Client: My target is a DUF6993 domain-containing protein, or possibly one domain of it: MKPDGDAEDNLPLFTAVMRAVWKTDDKVKGRAYIDALAEAGFDVQTMQVTRDETSVGNPADSIQFSVLWKDECLVGQVGPSTKKPTAVVLPALPDERCLVGETREIDWTPGG

The starting binder is a 67-residue minibinder: SRFERLFKEAAKLIEKVINKFEKNGKNYDDILQEAQSLRIELYQARKSGDEEKIKEILDKAKKLYNQ

Predicted structure:
């Protein structure tokens, strides 16, 4: 992780972490991406993640996760059935938010 | 260039979708999450130079906006 760089400088590491989690049995758990990004040195307090399941309990079509980086976002998206892993840099929304719609609370406790 | 105009048009329309439906609360979560998925695809298509993908994204954003 390059703390003195911009979001684009950190996109290669963000992408590598995403792809590594995608290769595991936890690939459809948004928390796994948050945990792996934190271990790589990204700041959990700047992260958002969508829910693993819809409101009726079905698996979500996609899981999105993000790191806020000043006025930009590192955003990743994976899909259990229809979405291949994609990571991009895009502008933050005006309220310093990276994802829209319902996100889950990240109750990140070191060690699990 | 045409590529840059299409990209800017799609980006602006997707942000309009987000603004329109966020003001109406959480009843539009599916639309908002799809709009953000289109933003992700759009910025990926910009990097790859995939103009046809940008046109597809623009069409989808128009349909979302008119819901």

Where do they meet?

Consultant: The site spans the target's strand residues Q64, V75, Q77 and V88 to P91, loop residues including T50, S62 and R97 to E102, and helical E8. The binder lies against it mainly through helix 2, with I18 and E22 contributing from helix 1. All structures and binding effects here are computed predictions, not measurements. Each trial is compared with the parent sequence, the best design so far.

Client: What is the expected affinity change for K47→N, in helix 2?

Consultant: None to speak of. K47 forms a salt bridge with the target's E8, whereas the shorter, neutral asparagine finds no steady partner. That bridge seems dispensable, and the parent sequence stays.

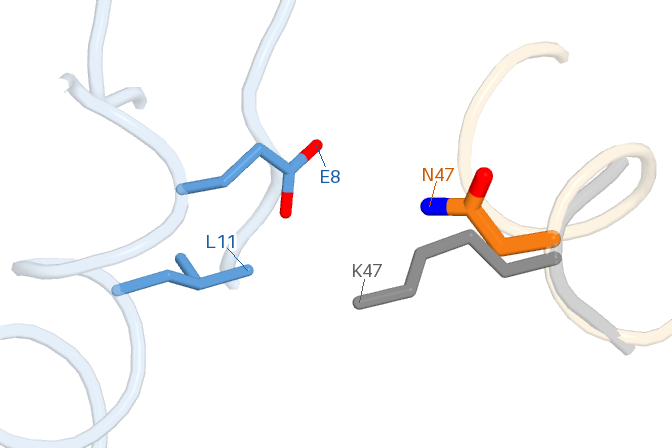
K47→N near target E8 and L11, with the old side chain gray, the new one orange and target residues blue. In every panel, a dashed line is a polar contact in that particular model; the description keeps to bonds found in a majority of the models.

Client: Would R39→A with Y43→R, both in helix 2, hurt the binder's grip?

Consultant: Yes, predicted binding weakens sharply, and no reliable bound structure emerges. In the parent sequence, both residues rest on the target's L90, while R39 hydrogen-bonds to the P91 backbone and Y43 covers P91. Disturbing both may strip this nonpolar patch of its cover.

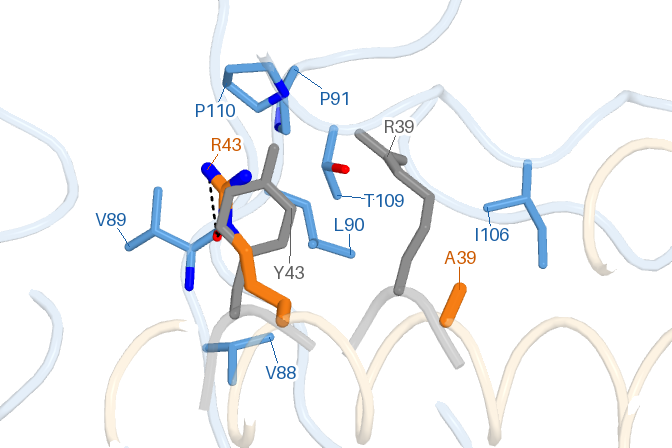
R39→A and Y43→R near target V88 to P91.

Client: Does Y43→L alone outperform the parent sequence?

Consultant: No, it is predicted to underperform. Leucine keeps the target's L90 but loses P91, and new contacts around the binder's Q33 and Q36 do not compensate. Aromatic rings stack well on proline, which may be what leucine lacks.

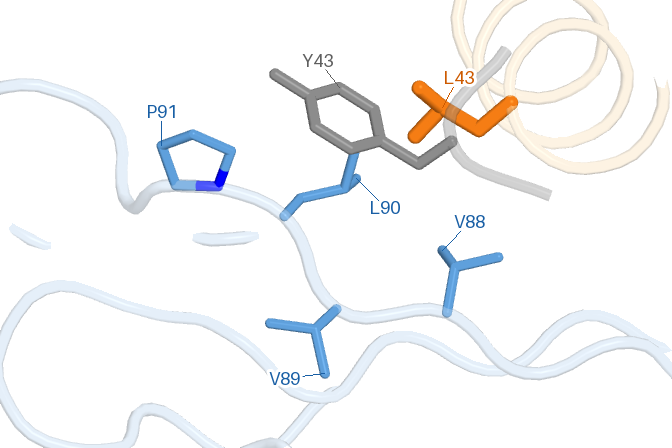
Y43→L near target V88 to P91.

Client: How do E22→F in helix 1 and Q36→K in helix 2 affect the thermodynamic favorability of binding?

Consultant: It drops steeply in the prediction, leaving no trustworthy placement. E22 normally pairs with the target's R97, while Q36 touches V100 and hydrogen-bonds to the C98 backbone. Phenylalanine cannot form that salt bridge, and lysine brings charge into largely nonpolar surroundings. Either could be responsible.

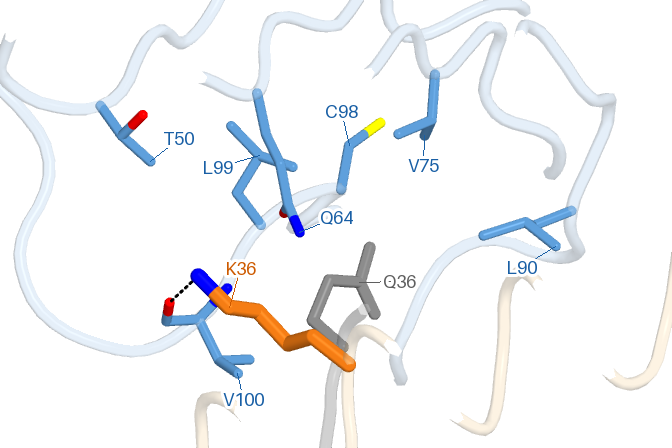
Q36→K near target Q64, V75, L90 and C98 to V100.

Client: What affinity change is expected from Q36→Y?

Consultant: Essentially none. Tyrosine keeps the hydrogen bond to the target's C98 backbone and lies along C98, L99 and V100. There is evidently room for a ring, but the parent sequence stays.

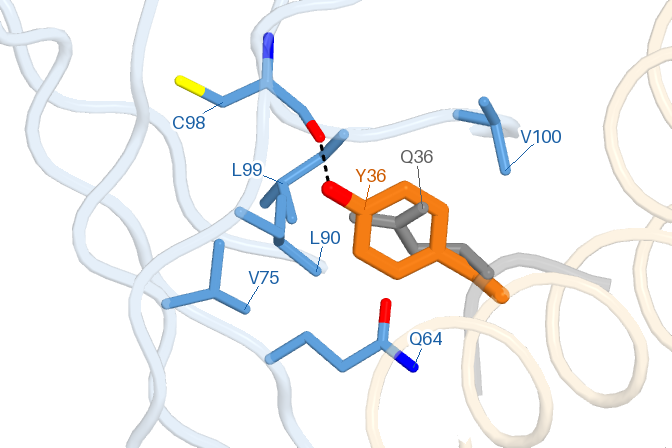
Q36→Y near target C98, L99 and V100.

Client: Would S37→Q, in helix 2, loosen the grip?

Consultant: No, modeled binding holds steady. Serine hydrogen-bonds to the target's Q77 and K83, and glutamine keeps only Q77, so the K83 bond looks optional. We keep serine.

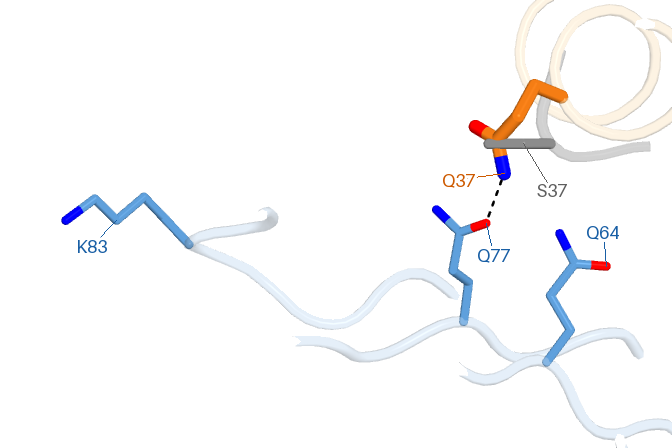
S37→Q near target Q64, Q77 and K83.

Client: Does Q36→Y with Y43→I beat the parent sequence?

Consultant: No, it is predicted to fall far behind, with no dependable docking. Since Q36→Y alone is neutral, suspicion falls on Y43→I or the combination. Isoleucine branches close to the backbone and probably cannot cover the target's L90 and P91 as tyrosine does.

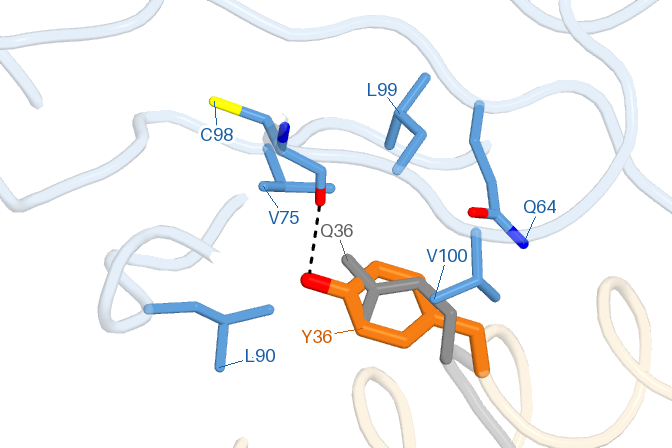
Q36→Y near target Q64, V75, L90 and C98 to V100.

Client: How does binding favorability respond to E22→D with R39→L?

Consultant: It is about the same in the prediction. The shorter aspartate loses the target's R97, and leucine keeps L90 without arginine's hydrogen bond to P91. Neither polar link appears essential, though shifted contacts at the binder's Q33 and Q36 may compensate. Neither replacement is kept.

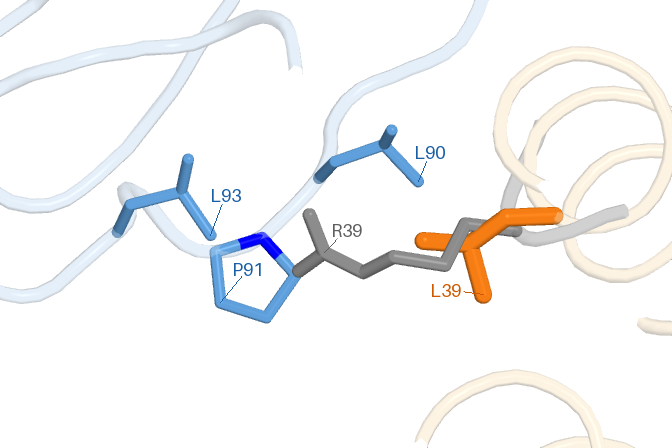
R39→L near target L90, P91 and L93.

Client: What should I expect for affinity from I18→T, in helix 1, with Y43→R?

Consultant: A predicted decrease. Threonine still touches the target's V100. Arginine gains a salt bridge with E8, a hydrogen bond to the V89 backbone and contact with V88, but keeps only L90 of tyrosine's partners. Losing P91 may outweigh those gains, although the smaller, more polar residue 18 could share the blame.

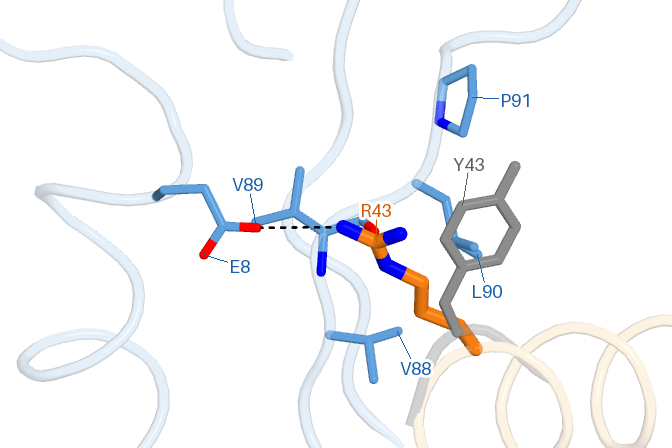
Y43→R near target E8 and V88 to P91.

Client: Would E22→D with Q36→L hurt binding?

Consultant: No, it should hold steady by the predictions. Aspartate retains the target's R97 this time, though it sits near the like-charged D95. Leucine trades glutamine's C98 and V100 contacts for Q64 and L99. The parent sequence stands.

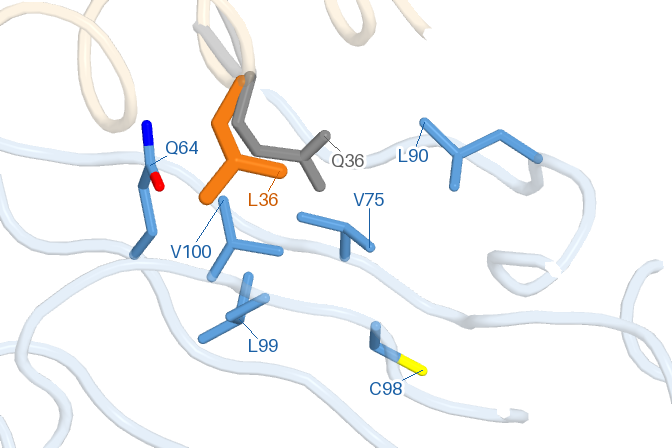
Q36→L near target Q64, V75, L90 and L99.

Client: Does Q36→L by itself outperform the parent sequence?

Consultant: No, they are predicted to perform alike, so glutamine stays. Leucine nestles against the target's Q64, L99 and V100. Its nonpolar contact apparently just offsets the lost hydrogen bond to C98.

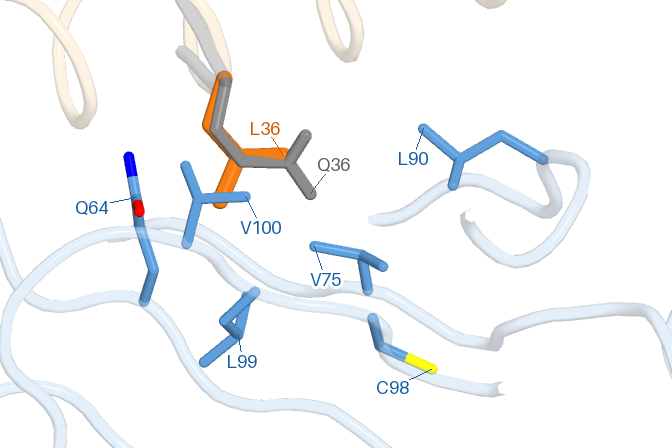
Q36→L near target Q64, L99 and V100.

Client: What happens to binding favorability with D29→E, in helix 2, plus Y43→L?

Consultant: The computed favorability goes down. Glutamate keeps aspartate's contacts with the target's G101 and E102. Leucine touches V88 and L90 but misses P91, and the binder's R39 and K47 lose their partners. Y43→L is the likelier cause, since it also does worse alone.

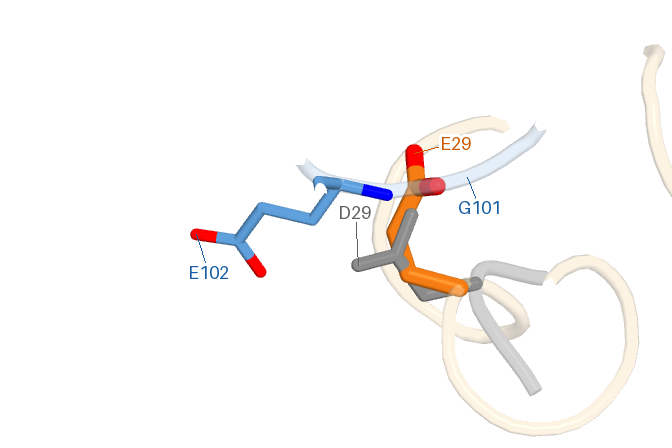
D29→E near target G101 and E102.

Client: What is the expected affinity change for Q36→M?

Consultant: An increase. Methionine gives up the target's C98 and V100 to settle against Q64, V75, L90 and L99, and the binder's Q33 gains a backbone hydrogen bond to Q64. The flexible, unbranched chain reaches V75 and L90, which glutamine, tyrosine and leucine do not, and that plausibly explains the gain. M36 joins the parent sequence.

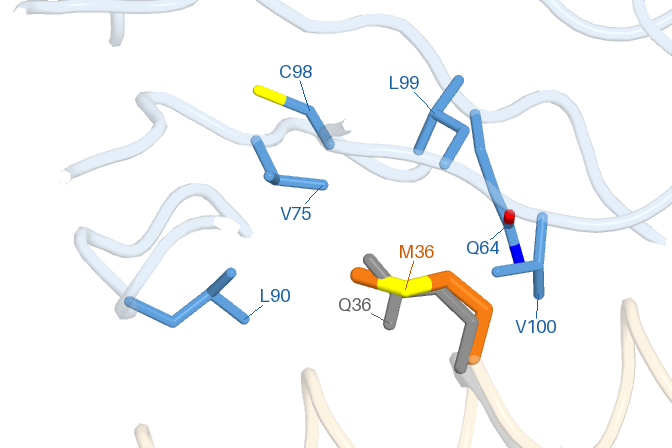
Q36→M near target Q64, V75, L90 and L99.

Client: Would L32→H, in helix 2, hurt the grip?

Consultant: Yes, it is predicted to weaken binding. Histidine touches the target's V100 and G101 just as leucine does, so the contacts alone do not explain it. A polar ring may simply suit valine less well.

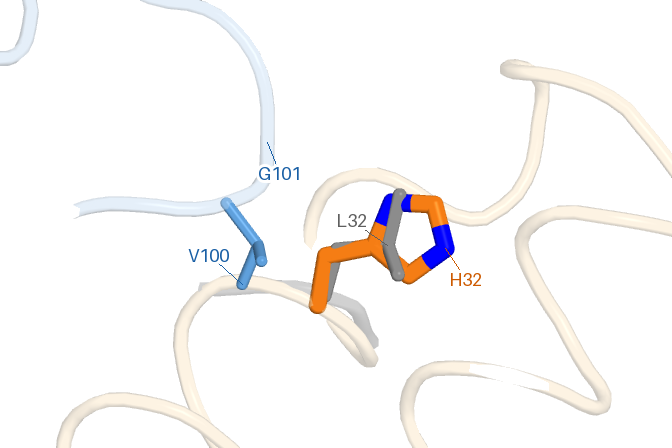
L32→H near target V100 and G101.

Client: Does D29→A with Q33→H, also in helix 2, outperform the parent sequence?

Consultant: Yes, it comes out ahead in the prediction. Alanine loses the target's G101 and a hydrogen bond to the E102 backbone, but removes a negative charge beside E102. Histidine keeps the backbone hydrogen bond to Q64, lies against T50 and Q64, and hydrogen-bonds to both the side chain and backbone of S62. Less repulsion and a better polar fit could each help, and no trial separates them. Both enter the parent sequence.

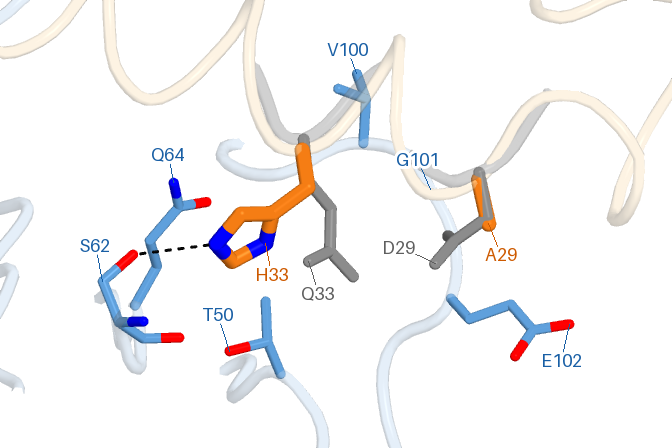
Q33→H and D29→A near target T50, S62, Q64 and V100 to E102.

Client: How is binding favorability affected by L32→D with M36→Q?

Consultant: It is predicted to go down. Aspartate loses the target's G101 and puts a charge against V100. Glutamine regains C98 and V100 but gives up V75, L90 and L99. Both sacrifice nonpolar surface, so both may contribute.

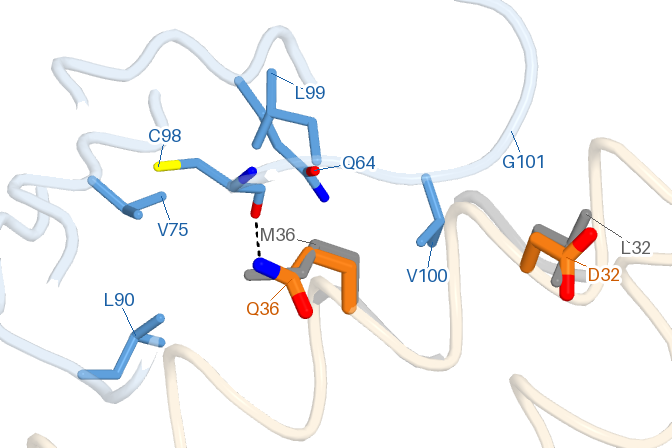
M36→Q and L32→D near target V75, L90 and C98 to G101.

Client: What affinity change is expected from H33→Y with Q44→H, in helix 2?

Consultant: A decrease. Tyrosine keeps the target's T50 and S62 and adds a hydrogen bond to the I63 backbone, but the binder's backbone bond to Q64 disappears. H44 adds V88 to glutamine's T86 contact. The larger ring at 33 may displace the helix, though the contacts cannot settle which replacement costs more.

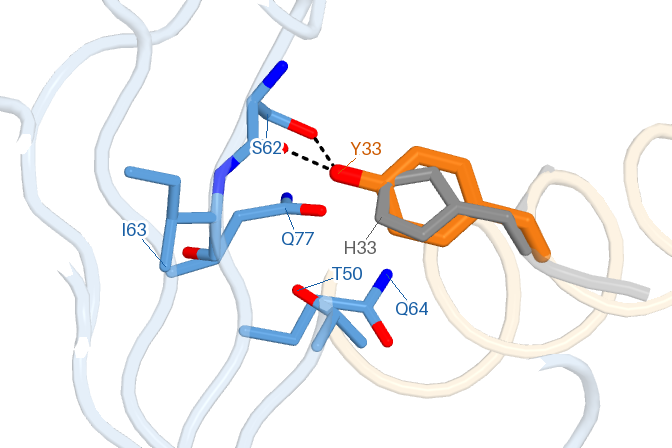
H33→Y near target T50, S62, I63 and Q64.

Client: Would I40→F, in helix 2, hurt the grip?

Consultant: Yes, modeled binding weakens. Isoleucine sits on the target's Q64, V75, Q77 and V88. Phenylalanine spreads onto G76, T86 and A87 but leaves Q64, and the binder's H33 loses T50 and Q64. The extra bulk probably shifts the helix out of its fit.

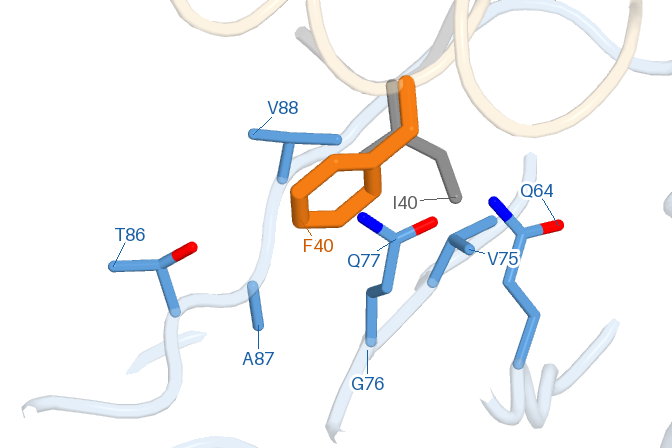
I40→F near target Q64, V75 to Q77 and T86 to V88.

Client: Which design is best overall?

Consultant: The one carrying D29→A, Q33→H and Q36→M, with a confidently modeled interface and far better predicted binding than the start: SRFERLFKEAAKLIEKVINKFEKNGKNYADILHEAMSLRIELYQARKSGDEEKIKEILDKAKKLYNQ

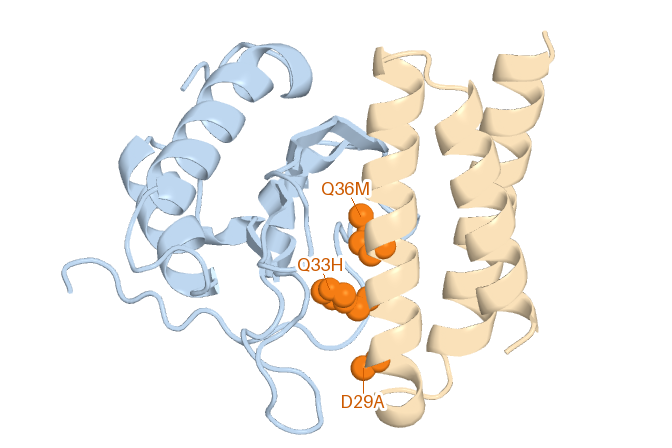
The final complex, target pale blue and binder pale orange, with side chains that differ from the start as orange spheres.

Client: What does this target want from a binder?

Consultant: The predictions favor a nonpolar face on helix 2: methionine at 36 reaching the target's V75 and L90, isoleucine at 40 on the strands, leucine at 32 against V100, and tyrosine at 43 covering L90 and P91. As a pair, they favor histidine at 33 beside S62 and Q64 and uncharged alanine at 29 beside E102. Binder positions 22, 37, 39 and 47 each tolerate losing a polar link.

They disfavor replacing Y43, which fares worse in every variant tried, as well as polar residues at 32 and a bulky ring at 40. Lysine at 36 and tyrosine at 33 are suspect, though each appears only alongside another replacement. Extra contacts alone do not ensure better predicted binding, especially when they displace existing ones.